Mutations in a minibinder against a response regulator receiver protein

The site on this response regulator receiver protein from Anaerohalosphaera lusitana posed a mixed chemical problem. Leucine, methionine, phenylalanine and proline lay beside positively charged side chains, so a binder had to cover nonpolar surface without leaving nearby polar groups unpaired. All structures and effects described here came from structure prediction, and binding was never measured.

Target sequence: MDQMKDSDMSNNILIVDDSVLMRAALKRTIDMVDLEIGSVFEAGDGEEALAVIEKERVDLILSDLNMPNIGGVELVEKLKHDERYAQIPIVVISTESSEVRVEDLMEQGVSDFLHKPFRPNEFRDVLIKNLGVCHGNS

Starting binder, 68 residues: SPEEEEARFFSEAEIRELARLLLQENPDAKTEEEIRRAYRTFAQSLIPIQSERFLRRFLRFAKEILAQ

The predicted pose of the binder on its target:
Amino acid sequence: MDQMKDSDMSNNILIVDDSVLMRAALKRTIDMVDLEIGSVFEAGDGEEALAVIEKERVDLILSDLNMPNIGGVELVEKLKHDERYAQIPIVVISTESSEVRVEDLMEQGVSDFLHKPFRPNEFRDVLIKNLGVCHGNS
Amino acid sequence: SPEEEEARFFSEAEIRELARLLLQENPDAKTEEEIRRAYRTFAQSLIPIQSERFLRRFLRFAKEILAQ
Repeated sequence: MDQMKDSDMSNNILIVDDSVLMRAALKRTIDMVDLEIGSVFEAGDGEEALAVIEKERVDLILSDLNMPNIGGVELVEKLKHDERYAQIPIVVISTESSEVRVEDLMEQGVSDFLHKPFRPNEFRDVLIKNLGVCHGNS
Repeated sequence: SPEEEEARFFSEAEIRELARLLLQENPDAKTEEEIRRAYRTFAQSLIPIQSERFLRRFLRFAKEILAQ
């Protein structure tokens, strides 16, 4: 009898943000919104994110825009131009409030946008939408 | 109420952990005013809950951690 199935859980999330504090707060928010989430991986910039994606199965990426080395915009471009990863939904978490700027990001292939600061229920709704998690949905 | 639900989103232990991480990311923050400045930036970035009660507990834990 193996101990597995935990390593193969679906709904794995990758958090990409250069702040350890921000990643910790996001992980706690994920725990508290009571969804069936698998592993939660972390990366401090886009380069680390690409390394994680090559090593782990990731079903959703939550990314900040402003990071050292490879930023959020470049990360989106790299992933959406790679057939292996183009289907992974990417949600941008940012203080950006310009509708034109948000539309530009959506045209680049970003799946959703979560404006900072956000409420836990807004975060939960974004996760449900982009993971397709069924918790009483139709 | 929504404010009461948001005030309970983080437990005391979780607020202490966030305070620890804030100090880790801001090693030069030693005084209450410096901690408040770093906290304000954090609160504007992620957590919409900015109640005075939350901040007061956060500052208490930060001071406790620095005293260790």

Every mutation was in the binder. Each design was built on, and compared with, the best design up to that point, called the parent.

Design 1. E25I with P48K sent computed binding sharply down. In the parent, E25 in binder helix 2 hydrogen-bonded to target S19 and to the backbone of target V20 and L21, while binder loop residue P48 rested on target P120. An isoleucine side chain cannot form hydrogen bonds, and lysine replaced a rigid ring with a flexible, charged chain. No reliable pose was obtained, and either mutation could have been responsible.

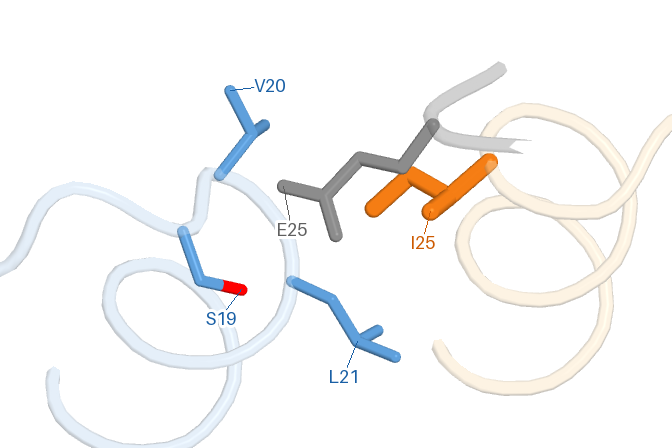
E25I beside target S19, V20 and L21, with the old side chain in gray, the new one in orange and target residues in blue. In every panel, a dashed line is a polar contact in that particular model; the text goes by what most predictions agree on, which may be fewer bonds.

Design 2. P2D, E25S and S45D were predicted to destabilize the complex severely. Binder P2 had no persistent target contact, and S45, in helix 3, only grazed target M22, K116 and P117. Serine may have been too short to reach the partners of E25, and D45 brought charge to a partly nonpolar patch, but the binder's placement was too uncertain to check either idea.

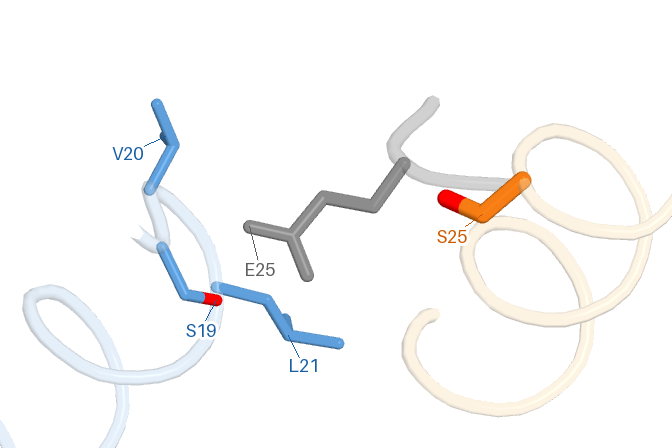
E25S with target S19, V20 and L21.

Design 3. Computed binding went down with E14Y, E25Q and P48Q, and the model settled on no clear pose. E14, in binder helix 2, had formed a salt bridge with target R28, which tyrosine could not reproduce. Glutamine kept the length of E25 without its charge, and Q48 removed the ring that had met target P120.

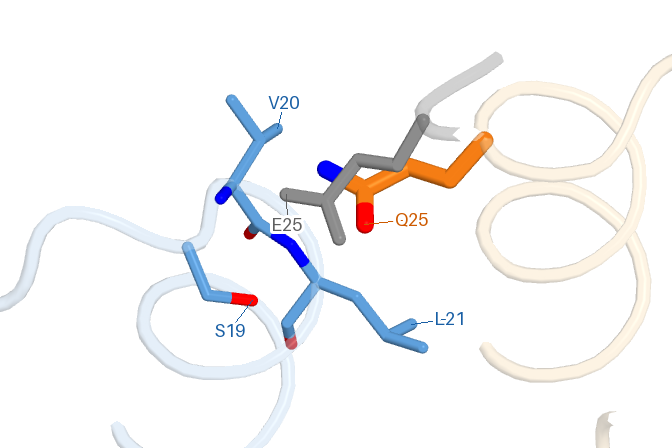
E25Q with target S19, V20 and L21.

Design 4. F9L and P48G together were predicted to destabilize the complex. Binder loop residue F9 had lain against target T29, M32 and P120, the last of which it shared with P48. Both replacements were smaller, and glycine probably loosened its loop. Poorer coverage of this patch was a plausible cause, although the new pose was unreliable.

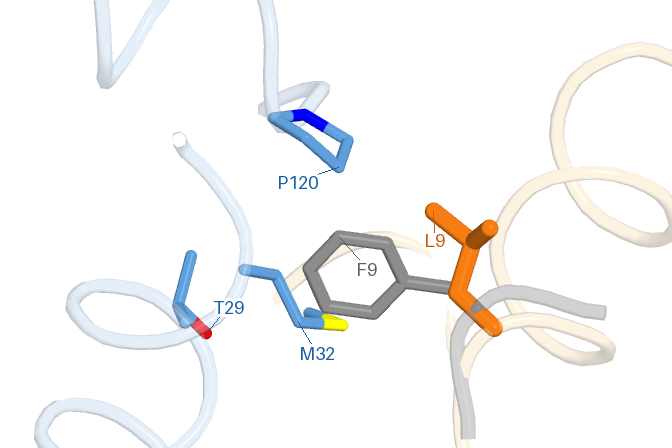
F9L with target T29, M32 and P120.

Design 5. With E14D and I47A, computed binding went up. The shorter D14 kept the packing and salt bridge with target R28. Binder loop residue I47 had only brushed target P117, whereas A47 formed a backbone-to-backbone hydrogen bond with target F118 and lay against R119. Removing bulk may have let the main chains approach, although neither mutation was tested alone. Binder L18, S45 and Q50 gained contact with target A24, K116 and P117, respectively, while F9 lost target T29. This design became the parent.

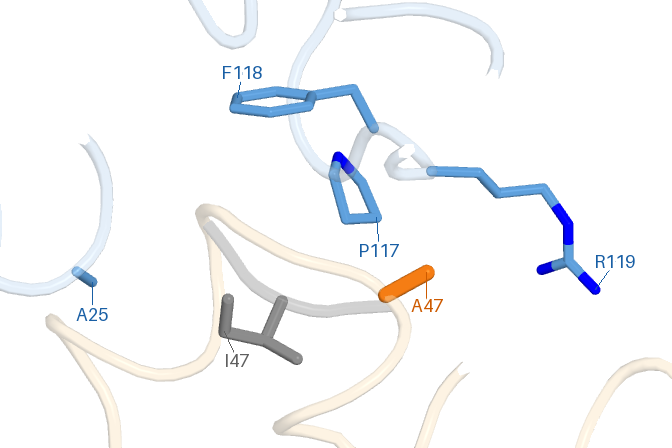
I47A with target A25, P117, F118 and R119.

Design 6. D14Q, L22V and A47Q caused a large fall in computed binding and left no dependable pose. Q14 lacked the charge that had paired with target R28, and V22 shortened a helix 2 side chain that had touched target L21. Q47 restored bulk where the binder backbone met target F118, possibly obstructing that hydrogen bond.

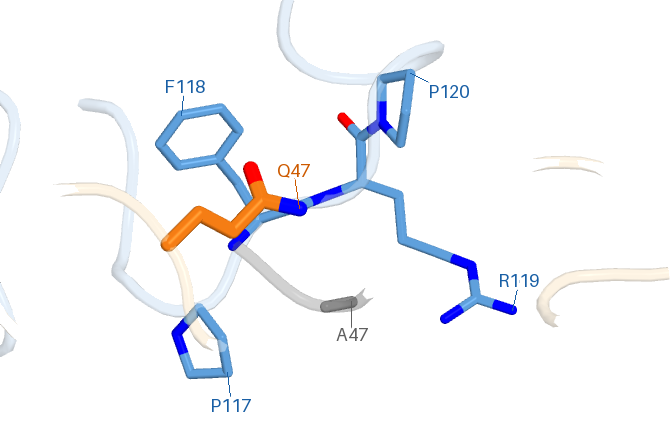
A47Q laid onto the parent's pose, with target P117, F118, R119 and P120.

Design 7. The combination of F10L, L18I and F42W was predicted to be strongly destabilizing. Binder F10 had packed against target R28, L18 against target L21, A24 and A25, and F42 against target L21 and A25. All the replacements were hydrophobic but differed in size or branching, which suggested that shape mattered here. Without a trustworthy pose, no particular clash could be identified.

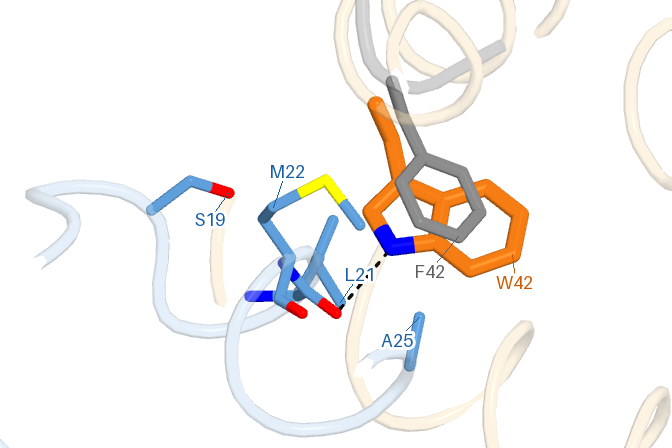
F42W with target S19, L21, M22 and A25.

Design 8. Computed binding dropped steeply with E25I, L46Q and Q50R, and the binder could not be placed with confidence. Isoleucine again removed the group that hydrogen-bonded to the backbone of target V20 and L21. In the binder loop, Q46 put a polar amide where leucine had covered target F118, and R50 added charge where glutamine had touched target P117.

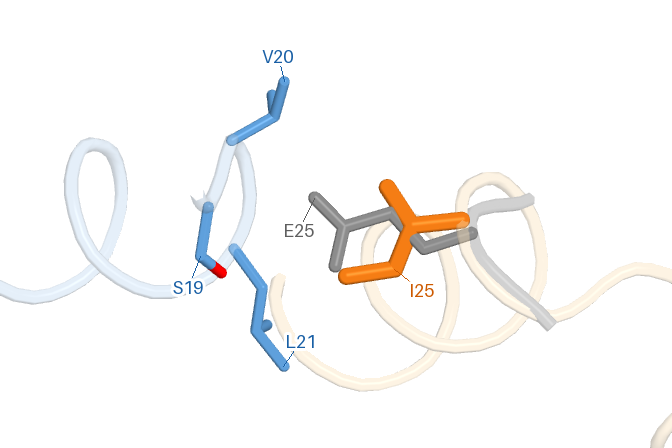
E25I laid onto the parent's pose, with target S19, V20 and L21.

Design 9. E33A and L46I were predicted to stabilize the complex. Position 33, in binder helix 3, had no lasting target contact before or after. I46 kept the contact with target F118 and also reached target A25, while binder S45 lost its contact with target K116. The branched side chain may have fitted this nonpolar surface better, though alanine's preference for helices could also have contributed. Both mutations were carried into the new parent.

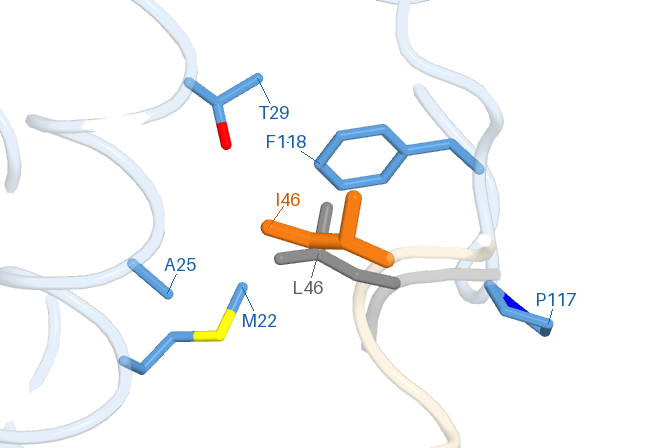
L46I with target M22, A25, T29, P117 and F118.

Design 10. E25D, F42W and Q44T lowered computed binding greatly, leaving the pose unresolved. Aspartate retained the charge of E25 but may have fallen short of target S19 and the adjoining backbone. Tryptophan again enlarged a helix 3 residue seated on target L21 and A25. Binder Q44 had only skimmed target K116 and P117, making it a less obvious cause.

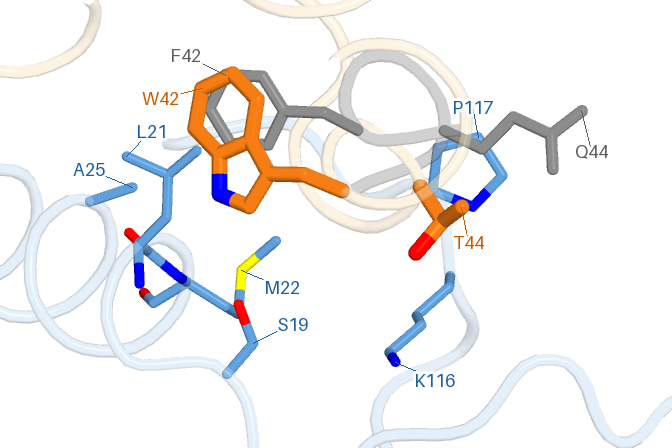
F42W and Q44T with target S19, L21, M22, A25, K116 and P117.

Design 11. For F9I with L59I, computed binding went down. I9 still touched target M32 and P120 but no longer T29, and binder E25 lost its packing against target L21. Isoleucine apparently covered the patch less fully than the aromatic ring. Position 59, in binder helix 4, made no stable target contact, though an effect on the fold remained possible.

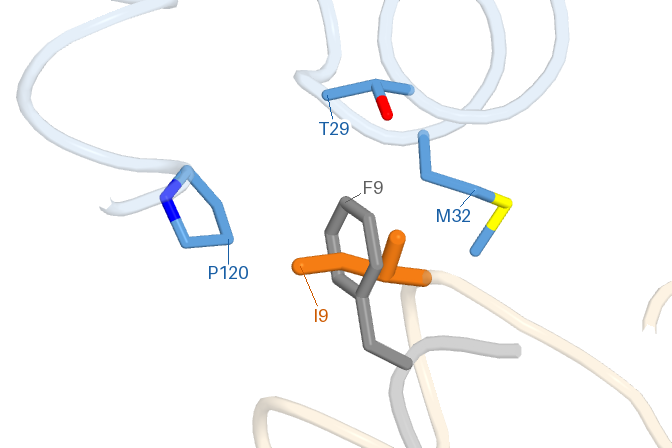
F9I with target T29, M32 and P120.

Design 12. F9L, L21E and E25R were predicted to destabilize the complex greatly, and no credible pose emerged. Binder L21 had packed against target V20 and L21, so glutamate placed a charge on nonpolar surface. R25 put a positively charged hydrogen-bond donor where an acceptor had served, and L9 again removed the ring beside target T29, M32 and P120.

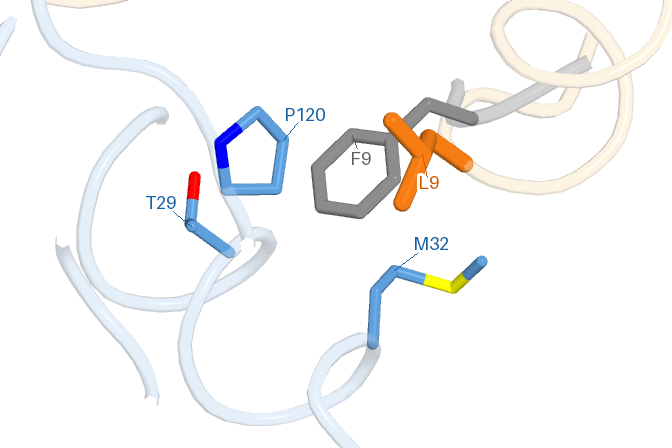
F9L laid onto the parent's pose, with target T29, M32 and P120.

Design 13. A large loss of computed binding followed D14R, L21H and I46W. R14 would be expected to repel target R28, the former partner of D14. Histidine was a more polar neighbor for target V20 and L21, and tryptophan may have been too large for the space by target A25 and F118. The uncertain pose left these explanations untested.

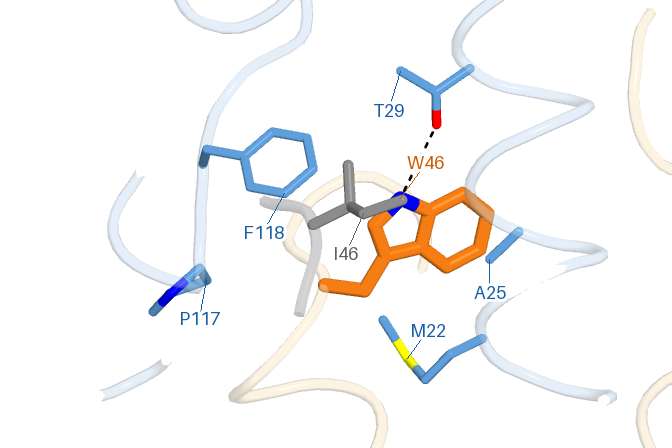
I46W with target M22, A25, T29, P117 and F118.

Design 14. P2D, T31D and R57L raised computed binding substantially. These binder positions, in helix 1, a loop and helix 4, had no persistent target contact before or after, so contacts did not explain the gain. Each mutation made the binder's net charge more negative, which may have suited a site bearing R28, K116 and R119. A more stable binder fold was also possible. All three passed into the new parent.

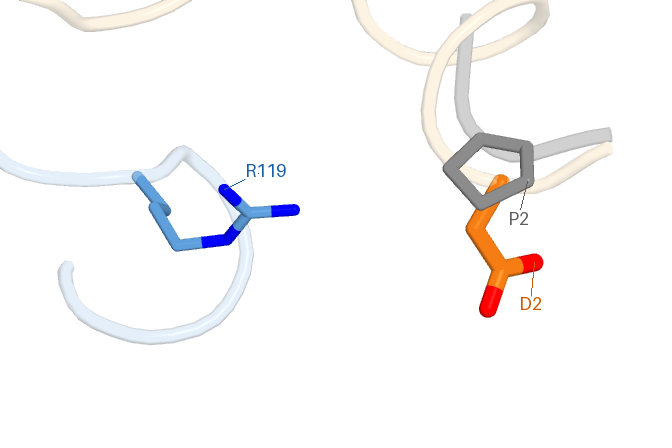
P2D with target R119.

Design 15. With F9I and K30T, computed binding fell sharply. I9 kept target M32 and P120 but exchanged T29 for R28. Binder E5 took over from E6 in pairing with target R119 and touching P120, D2 also paired with R119, and Q50 lost target P117. This suggested a shift of helix 1 that the new salt bridges did not compensate for. Binder loop position 30 had no regular target contact, but could have acted indirectly.

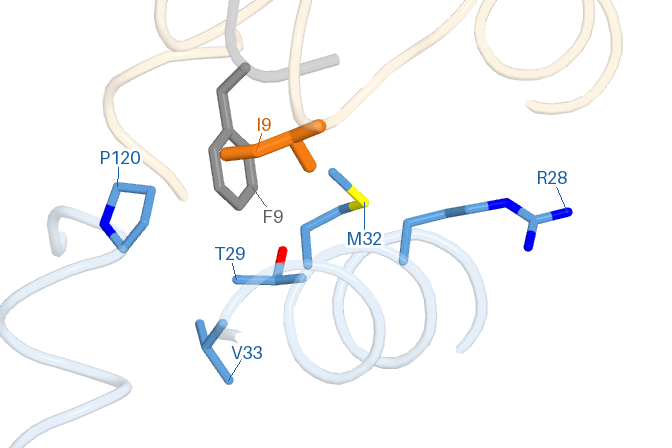
F9I with target R28, T29, M32, V33 and P120.

Design 16. F9I, K30T and Q50R were predicted to destabilize the complex strongly. I9 again traded target T29 for R28, binder E5 replaced E6 at target R119 and P120, and R50 only grazed target P117. Since the first two mutations had given a large predicted loss in design 15, Q50R was not needed to explain this one.

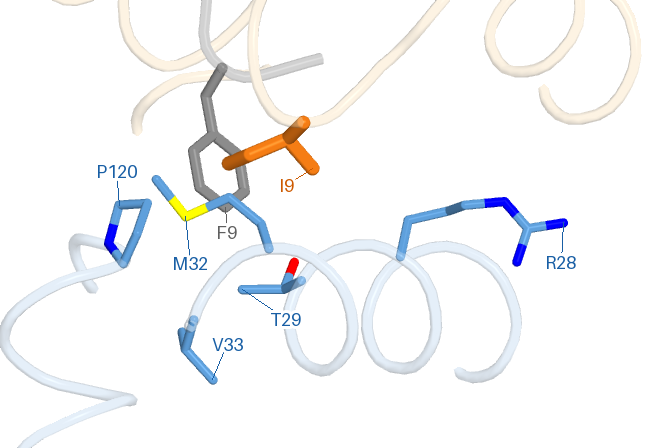
F9I with target R28, T29, M32, V33 and P120.

Design 17. Q50R and E52R brought computed binding down. R50 touched target P117 as glutamine had, and position 52, in binder helix 4, remained without a steady partner. The contacts thus offered no explanation, although added positive charge may have been unfavorable near target K116 and R119.

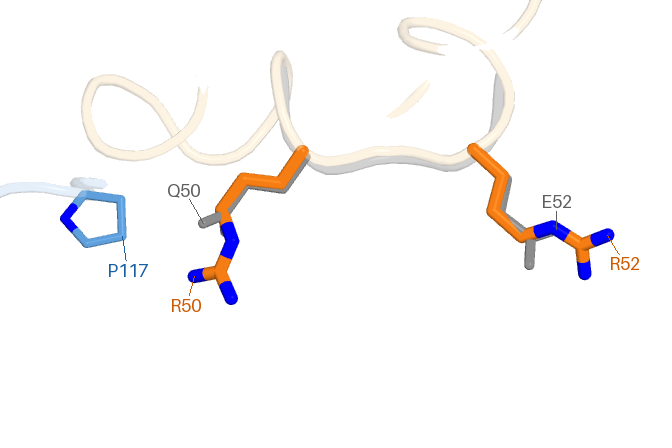
Q50R and E52R with target P117.

Design 14 was the best overall, with a confidently modelled interface and computed binding far above that of the starting binder. It carried P2D, E14D, T31D, E33A, L46I, I47A and R57L.

Final sequence: SDEEEEARFFSEADIRELARLLLQENPDAKDEAEIRRAYRTFAQSIAPIQSERFLRLFLRFAKEILAQ

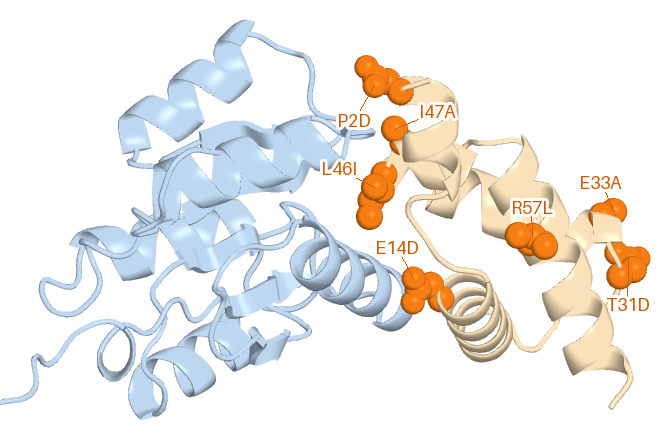
The whole final complex, with the target in pale blue, the binder in pale orange and side chains that differ from the start as orange spheres.

Because mutations always came in groups, the preferences at individual positions remained inferences. The predictions favored a hydrophobic center, with binder L18, L21, L22 and F42 around target L21, I46 on target A25 and F118, and F9 and P48 around target P120. Position 9 appeared to need its aromatic ring, and position 47 a small side chain that let the backbone hydrogen-bond to target F118.

Around this center, the predictions favored acidic binder residues: E25 at target S19 and the adjoining backbone, D14 at target R28, against which F10 also packed, and E6 at target R119. Every design that replaced E25 lost its confident pose. The changes to avoid, on this computed evidence, were tryptophan at binder position 42 or 46, polar residues at 21 or 46, bulk at 47, loss of the acid at 14, and added positive charge near the target's basic side chains.